# Swapping side chains on a nanobody against CsoR

The target was the bacterial copper-sensing transcriptional repressor CsoR: MKADKKKVLRLLNTARGQIDGVIKMINDDKYCVDVVNQIMASSAILKKTAKDVLEGHLTSCVAESFKSGKQSDREEKIEEIIDIFSKLSK

The starting binder was this nanobody, numbered sequentially along its chain: EVQLVESGGGQVETGGSLRLSCQASGSTSKIILTAWFRQRPGKEREFVATINKRTGSTTYGSSVKGRFTISRDNAKSTVYLQMNSLKPEDTAVYYCYAISLLGTSWGQGTQVTVSS

This is the structural model for those sequences.
């Protein structure tokens, strides 16, 4: 994985801790708006993490593929990544 | 779509510097990353540098690391390549390349010639 693995894992562990906290808030009958806001915060971290991973993969494709044979395979990978970016941006 | 126009090429002596510009137009808000490639005489295009539009994170080819700097000005939709300590082997046509949500685009290229 070309993306910064340590950064990706740190973001995922943060989201995991936030989700654990939301579960506790629900069990403690916390105010629903506060719960929803924490869910949205966790979702935002997960989306950011996904973009970081995809951008790292794009960088790798760009840095390596245009010198090697099999350029068509790497162009297909770039198009797949672009499609996923489009879905994440909705 | 995204259109790219390079400028700033020219002739310079060994050890000199040049600054290339890549002006983007069209759907520039959809650009994900921009890169520079070069094609030396008789060679295939090779990676020079790339910059992530969102984060500003940069990556360089080994032959240019430490001598070239890629940068961006998102307000002007422009990406730059500052080339320092130029060598004759840096002589090439330099191409701007962009990946956006709409696909990929190449510029027309700008010639850089480094004389001995």
């Amino acid at each position: 994985m070309k993306a910064d693995k340590k950064k990706v894992l740190r973001l995922l562990n943060t989201a995991r801790g936030q989700i654990d906290g939301v579960i506790k808030m629900i069990n403690d009958d916390k105010y629903c708006v506060d719960v929803v806001n924490q869910i949205m915060a966790s979702s935002a971290i997960l989306k950011k993490t996904a973009k970081d991973v995809l951008e790292g993969h794009l960088t790798s494709c760009v840095a390596e593929s245009f010198k090697s044979g099999k350029q068509s395979d790497r162009e297909e990978k770039i198009e797949e990544i672009i499609d996923i970016f489009s879905k994440l941006s909705k | 779509e995204v259109q790219l126009v390079e400028s700033g090429g020219g002739q310079v002596e060994t050890g000199g510097s040049l600054r290339l510009s890549c002006q983007a137009s069209g759907s520039t808000s959809k650009i994900i990353l921009t890169a520079w490639f070069r094609q030396r005489p008789g060679k295939e295009r090779e990676f020079v540098a790339t910059i992530n539009k969102r984060t500003g994170s940069t990556t360089y080819g080994s032959s240019v690391k430490g001598r070239f700097t890629i940068s961006r000005d998102n307000a002007k939709s422009t990406v730059y390549l500052q080339m320092n300590s130029l060598k004759p082997e840096d002589t090439a046509v330099y191409y701007c390349y962009a990946i956006s949500l709409l696909g990929t685009s190449w510029g027309q290229g700008t010639q850089v010639t480094v004389s001995s």

Every structure here was computed, as was every judgment of whether a swap helped binding; nothing was measured.

## 1. Y97F and I99R

With Y97F and I99R in CDR3, predicted binding was far worse than for the starting nanobody, which remained the working design. Binder Y97 had rested against the target's V62, and I99 against its L58, I78 and I82. The variant could not be placed reliably on the target. Pushing a charged arginine into that greasy patch was a plausible cause, though the loss of the tyrosine hydroxyl may also have mattered.

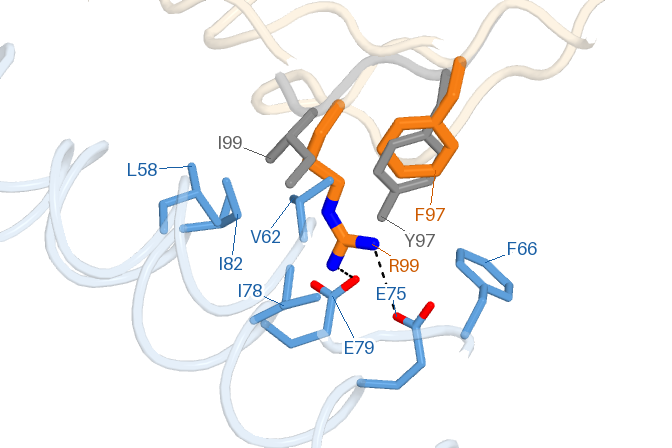
I99R and Y97F near target L58, V62, I78 and I82, with old side chains gray, new ones orange and target residues blue. These views use one predicted model apiece and draw its polar contacts as dashes; the text goes by what most predictions agree on, which may be fewer bonds.

## 2. L33A and G103D

For L33A in CDR1 and G103D in CDR3, the computed verdict was much weaker binding. Binder L33 had leaned on target L58, while G103 only grazed target I82. No convincing complex emerged, and both swaps were dropped. Alanine removes most of leucine's hydrophobic reach, and aspartate adds charge while restricting the backbone, so either could have been responsible.

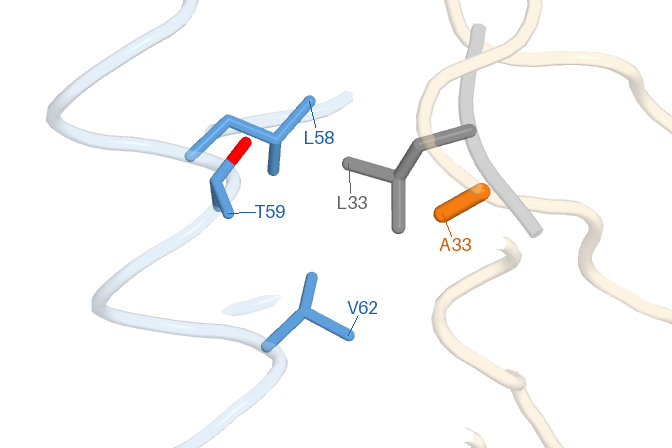
L33A beside target L58, T59 and V62.

## 3. I99V and L101E

When I99V and L101E were made in CDR3, predicted recognition improved, and this variant became the working design. The smaller V99 still reached target L58, I78 and I82. Position 101 traded a hydrophobic contact with target F85 for a hydrogen bond to S89. Elsewhere, binder L33 picked up target V62, and framework residue F37 picked up target S65. The new bond and a snugger fit may both have helped.

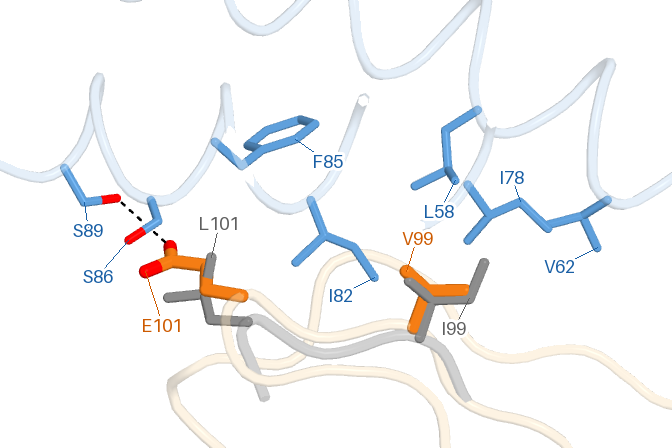
I99V and L101E with target L58, I78, I82, F85 and S89.

## 4. L33I and T55I

L33I, paired with T55I in CDR2, was a probable impairment and was not kept. Binder I33 retained leucine's partners, target L58 and V62, but framework residue F47 lost its hold on V62. Binder T55 had brushed target E55, whereas I55 found no lasting partner. Isoleucine branches closer to the backbone than leucine, which may have shifted the fit.

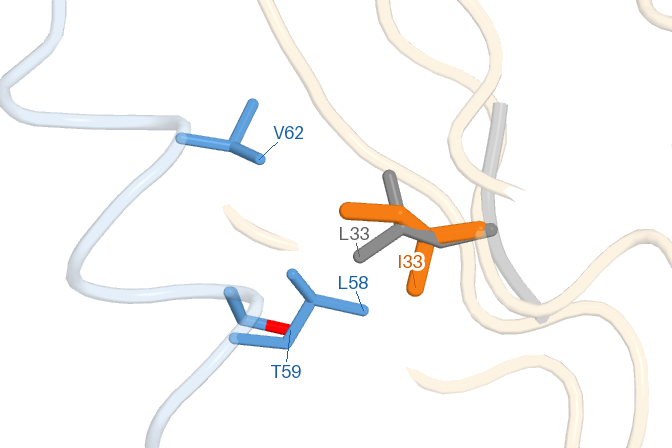
L33I next to target L58, T59 and V62.

## 5. T59L and Y97A

The computed outlook for T59L in CDR2 with Y97A was strongly negative. Binder T59 had made only glancing contact with the target's own T59, and Y97 had covered target V62. The discarded variant had no dependable binding position. Removing the aromatic ring probably left a gap, although the bulkier leucine could have contributed.

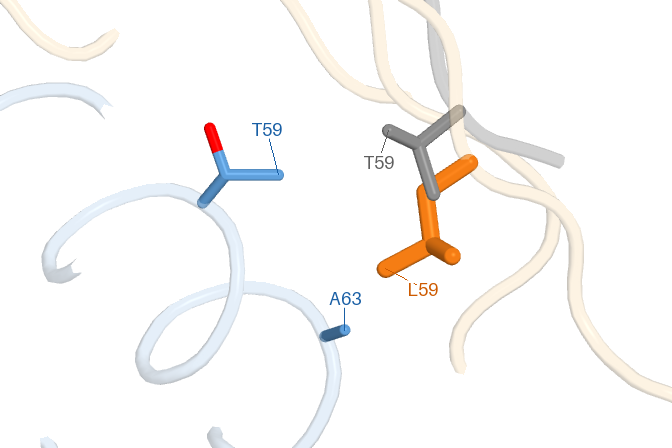
Binder T59L near target T59 and A63.

## 6. I32F and E101D

The mutant carrying I32F in CDR1 and E101D was classed as sharply reducing predicted affinity and was set aside. Binder I32 had touched target L58 and F85; F32 kept F85 but exchanged L58 for I82. D101, a carbon shorter than glutamate, lost the hydrogen bond to target S89 and merely skimmed I82. Added contacts from binder L33 to target T59, and from binder N52 and R54 to target E55, did not compensate.

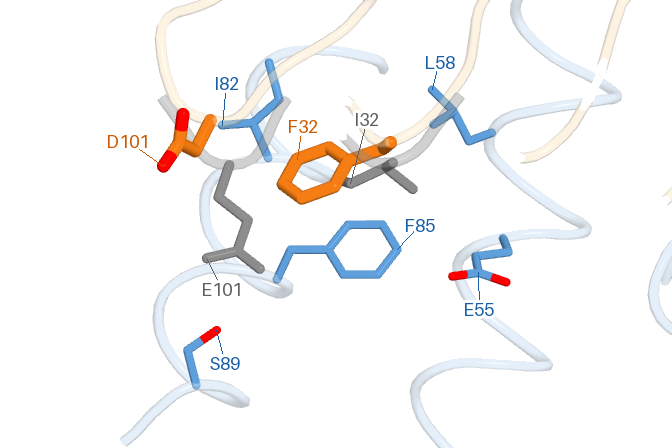
I32F and E101D with target L58, I82, F85 and S89.

## 7. Y97R and S100I

Under Y97R and S100I in CDR3, modelled binding was far poorer, and neither swap stayed. Binder S100 had been at the fringe of target I82, and Y97 against target V62. The complex could not be modelled with confidence. A flexible, charged arginine seemed an unlikely substitute for a ring lying against valine, but its effect was not separated from the isoleucine's.

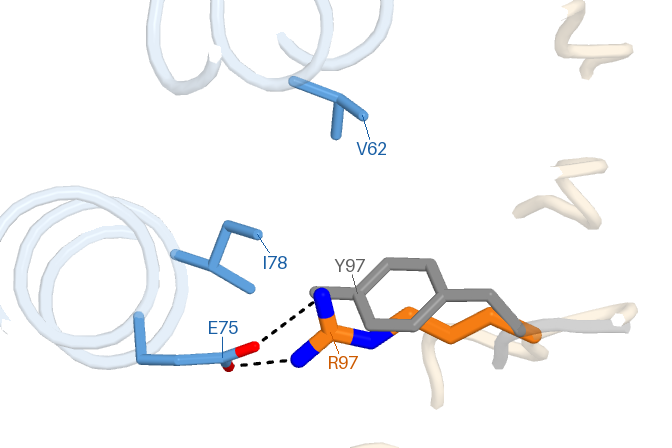
Y97R near target V62, E75 and I78.

## 8. T50I and E101D

The verdict on T50I in CDR2 with E101D was weaker predicted binding, leaving the working design unchanged. Binder T50 had hardly met target T59, while I50 pressed against both T59 and V62. Binder I32 also gained target E55, and L33 gained target T59. However, L33 and F47 lost target V62, V99 lost target I78, and D101 again missed the bond to target S89. The isoleucine may have displaced existing contacts in making its own.

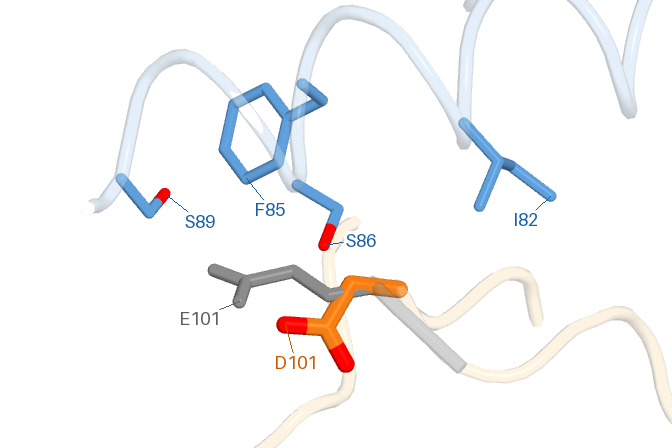
E101D beside target I82, F85, S86 and S89.

## 9. I32V and S100N

Once I32V and S100N were introduced, predicted recognition deteriorated badly, so both were dropped. Binder V32 kept target L58 and F85 and added E55, while N100 stayed as marginal to target I82 as serine had been. Binder F37 lost target S65, and binder R54 came close to target K7, another positive charge. These modest shifts did not readily explain so large a decline.

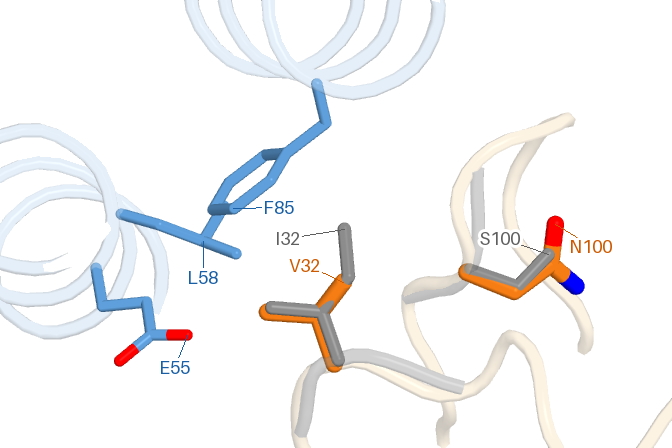
I32V and S100N with target E55, L58 and F85.

## 10. E101D and G103Q

E101D with G103Q was a probable setback and was not adopted. Binder Q103, like the glycine before it, only brushed target I82. D101 hovered near target I82, F85, S86 and S89 without glutamate's hydrogen bond. Aspartate had now lost that bond alongside each of its companion swaps, suggesting that side-chain length mattered here even with the charge preserved.

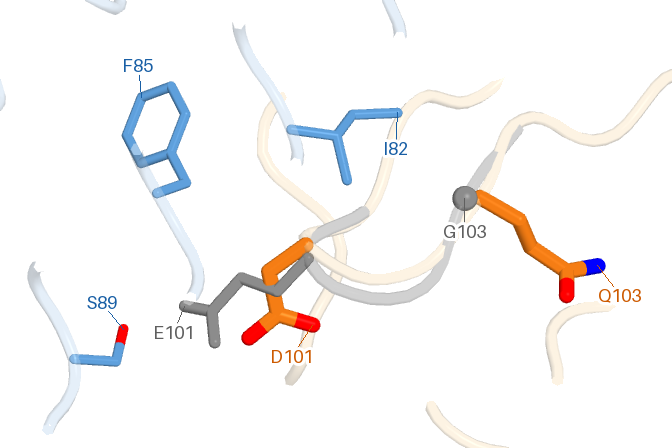
E101D and G103Q near target I82, F85 and S89.

## 11. N52L and L102D

For N52L in CDR2 and L102D in CDR3, the computed outlook was positive, and both joined V99 and E101 in the working design. Binder N52 had hydrogen-bonded to target E55; L52 lay against it instead, plausibly using the nonpolar stem of the glutamate. Binder R54 gained contact with target K51, and binder T59 settled onto target T59. Position 102 stayed peripheral to target I82, where an exposed aspartate may have been more comfortable than leucine. Neither swap could be credited alone.

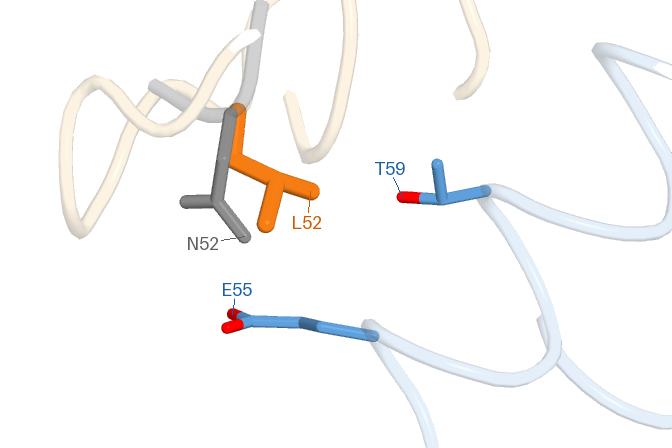
N52L beside target E55 and T59.

## 12. I32F and Y97H

The I32F and Y97H mutant was predicted to reduce affinity and went no further. Binder F32 again left target L58 for I82 while holding F85, and the smaller, more polar H97 scarcely reached target V62. Binder E101 lost its bond to target S89 despite being unchanged, perhaps because the new ring at 32 crowded that end of the site.

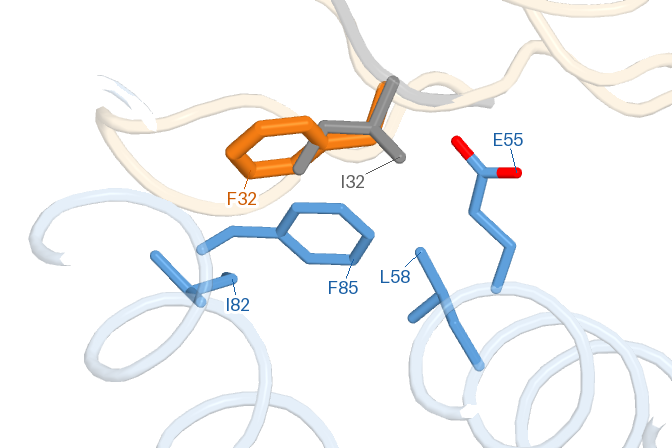
I32F among target E55, L58, I82 and F85.

## 13. I32W and T55R

With I32W and T55R, expected binding was worse, and neither was retained. Binder W32 behaved like phenylalanine, touching target I82 and F85 but not L58, and the E101 bond to target S89 vanished again. Binder R55 replaced threonine's faint contact with salt bridges to target D52 and E55, but also approached the positive target K7. Repulsion and the oversized ring may have outweighed the new bridges.

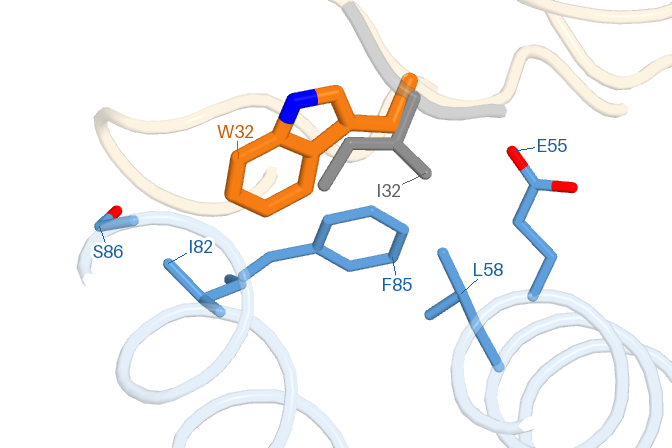
I32W among target L58, I82, F85 and S86.

## 14. L33I and L52H

For L33I and L52H, the computed verdict was a steep loss of binding, and the pair was rejected. The binder's leucines had met target L58 and V62 from position 33, and target E55 from position 52. No trustworthy arrangement remained. L33I had allowed a complex in variant 4, which cast some suspicion on histidine, though the working design had changed since then.

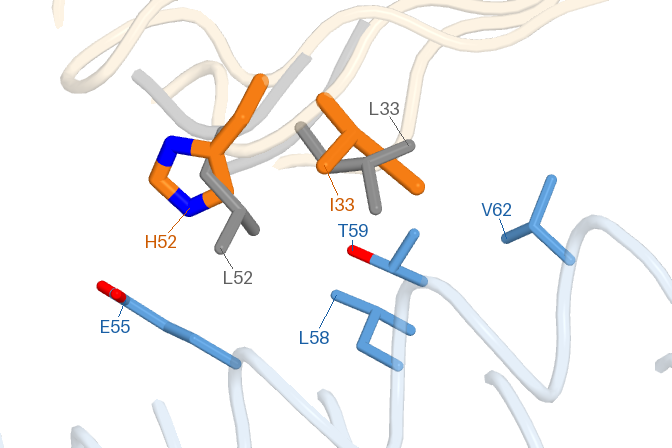
L33I and L52H near target E55, L58 and V62.

## 15. T59N and Y97D

When T59N and Y97D were made, predicted recognition declined, so the working design stood. Binder N59 kept only a light touch on target T59, and D97 let go of target V62 without finding a stable replacement. Binder F37 lost target S65, and V99 lost target I78. A short, charged side chain probably could not fill the tyrosine's hydrophobic role.

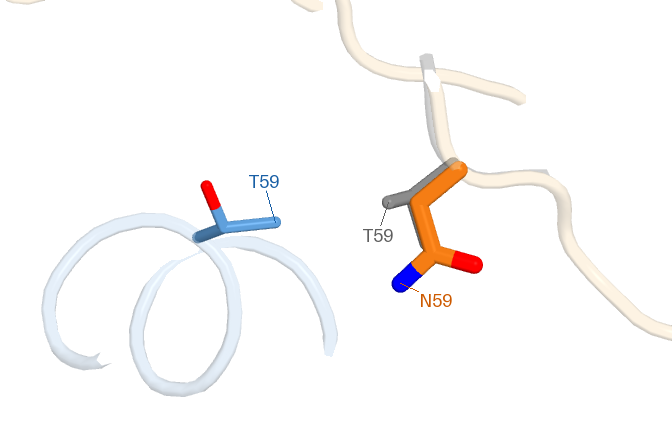
Binder T59N opposite target T59.

## 16. L33V and Y97V

L33V with Y97V was a probable severe impairment and was discarded. Binder V33 kept target L58 but lost V62, and V97 moved from target V62 to F66. Binder F47 also lost V62, and F37 lost target S65. Binder T104 gained target F66, while framework R45 switched from resting against F66 to hydrogen-bonding with its backbone. The shorter side chains seemed to leave V62 poorly enclosed.

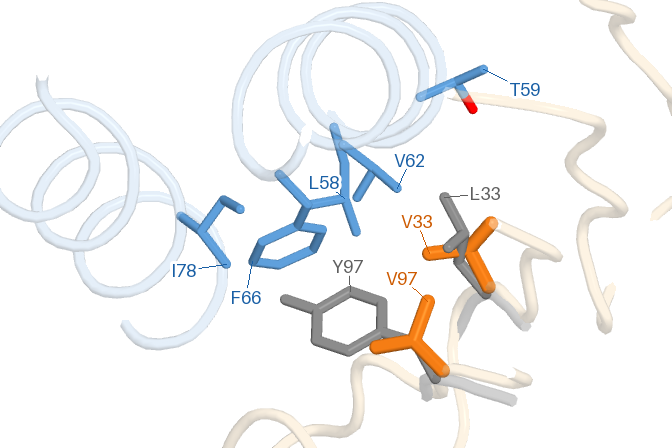
L33V and Y97V with target L58, V62 and F66.

## 17. T55W and D102I

The predicted outlook for T55W and D102I was negative, and neither was carried forward. Where binder T55 had skimmed target E55, W55 lay against target K48 and hydrogen-bonded to D52. Binder I102 remained on the edge of target I82. The contacts did not explain the decline, although restoring an exposed hydrophobic residue at 102 might have carried a cost.

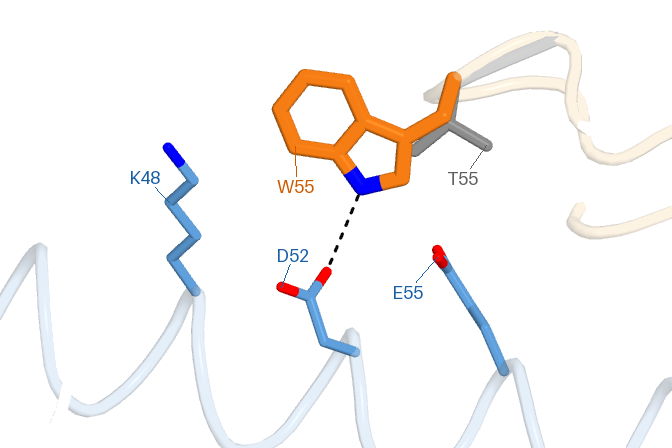
T55W near target K48, D52 and E55.

## 18. R54H and T55Y

The CDR2 mutant with R54H and T55Y fell far behind in predicted affinity and was abandoned. Binder R54 had lain along target K51 and formed salt bridges with D52 and E55. H54, shorter and mostly uncharged, held none of these. Binder Y55 gained a hydrogen bond to target K48, but binder T59 lost target T59. The new bond was apparently a poor exchange for the charge pairing.

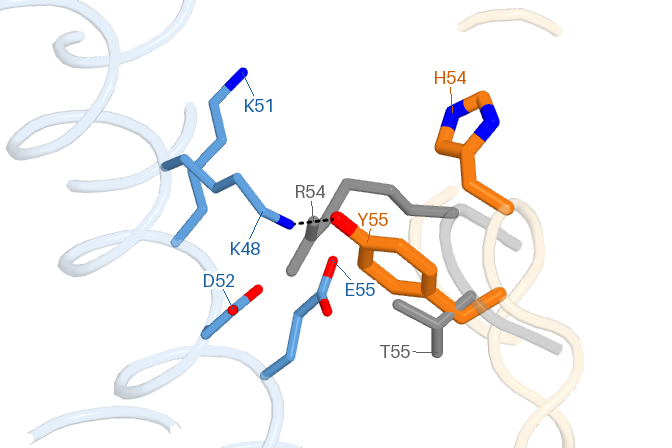
R54H and T55Y with target K48, K51, D52 and E55.

## 19. L33I and R54W

Under L33I and R54W, computed binding was worse, and both swaps were dropped. Binder I33 kept target L58 but traded V62 for T59, while binder T50 picked up V62. Binder W54 made no persistent contact, giving up arginine's hold on target K51, D52 and E55. As with histidine, a ring seemed unable to replace a long, positive side chain.

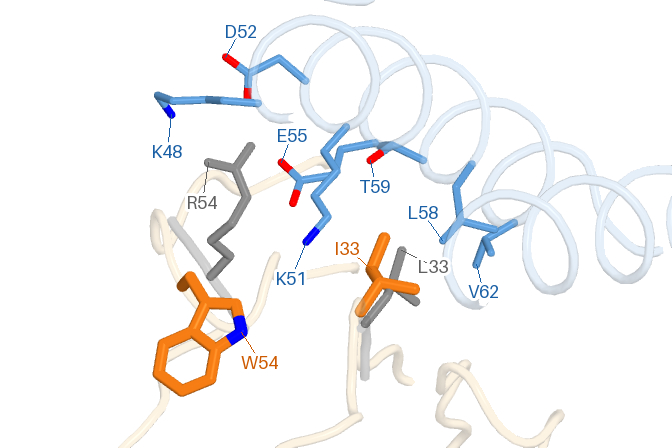
L33I and R54W near target D52, E55, L58 and V62.

## What this target wants from a binder

The best design was variant 11, carrying N52L, I99V, L101E and L102D. It was predicted to bind far better than the starting nanobody, with moderate confidence in the modelled interface.

Its sequence was: EVQLVESGGGQVETGGSLRLSCQASGSTSKIILTAWFRQRPGKEREFVATILKRTGSTTYGSSVKGRFTISRDNAKSTVYLQMNSLKPEDTAVYYCYAVSEDGTSWGQGTQVTVSS

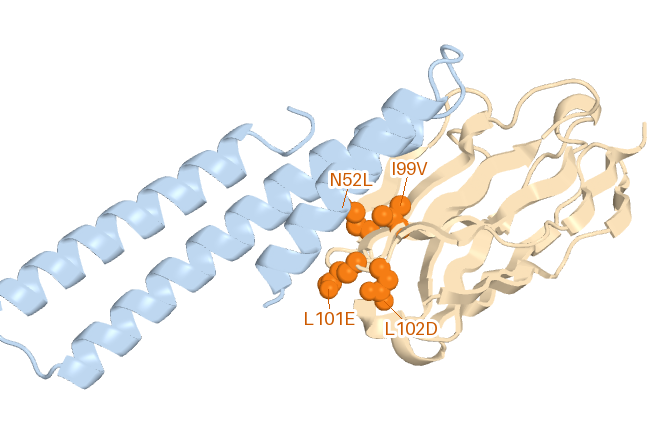
The whole final complex, with the target pale blue, the binder pale orange and side chains that differ from the start as orange spheres.

Because the swaps came in pairs, the preferences at single positions are inferences. The predictions favored a closely fitted hydrophobic center against the target's helical L58, V62, I78, I82 and F85. On the binder, that meant isoleucine at 32, leucine at 33, tyrosine at 97 and a compact aliphatic residue such as valine at 99. Framework residues F37, R45, F47 and W106 extended the surface across target V62, A63 and the loop residues S65 and F66.

Around that center, the predictions favored binder R54 to pair with target D52 and E55, leucine at 52 against target E55, and threonine at 59 against target T59. They also favored glutamate at 101, long enough to reach target S89, with aspartate accepted at the peripheral 102.

They disfavored variants with aromatic or smaller residues at 32, shorter or differently branched ones at 33, any tested replacement for R54 or Y97, arginine at 99 or aspartate at 101. Larger side chains at 55 often made new contacts, yet none of those variants improved predicted binding.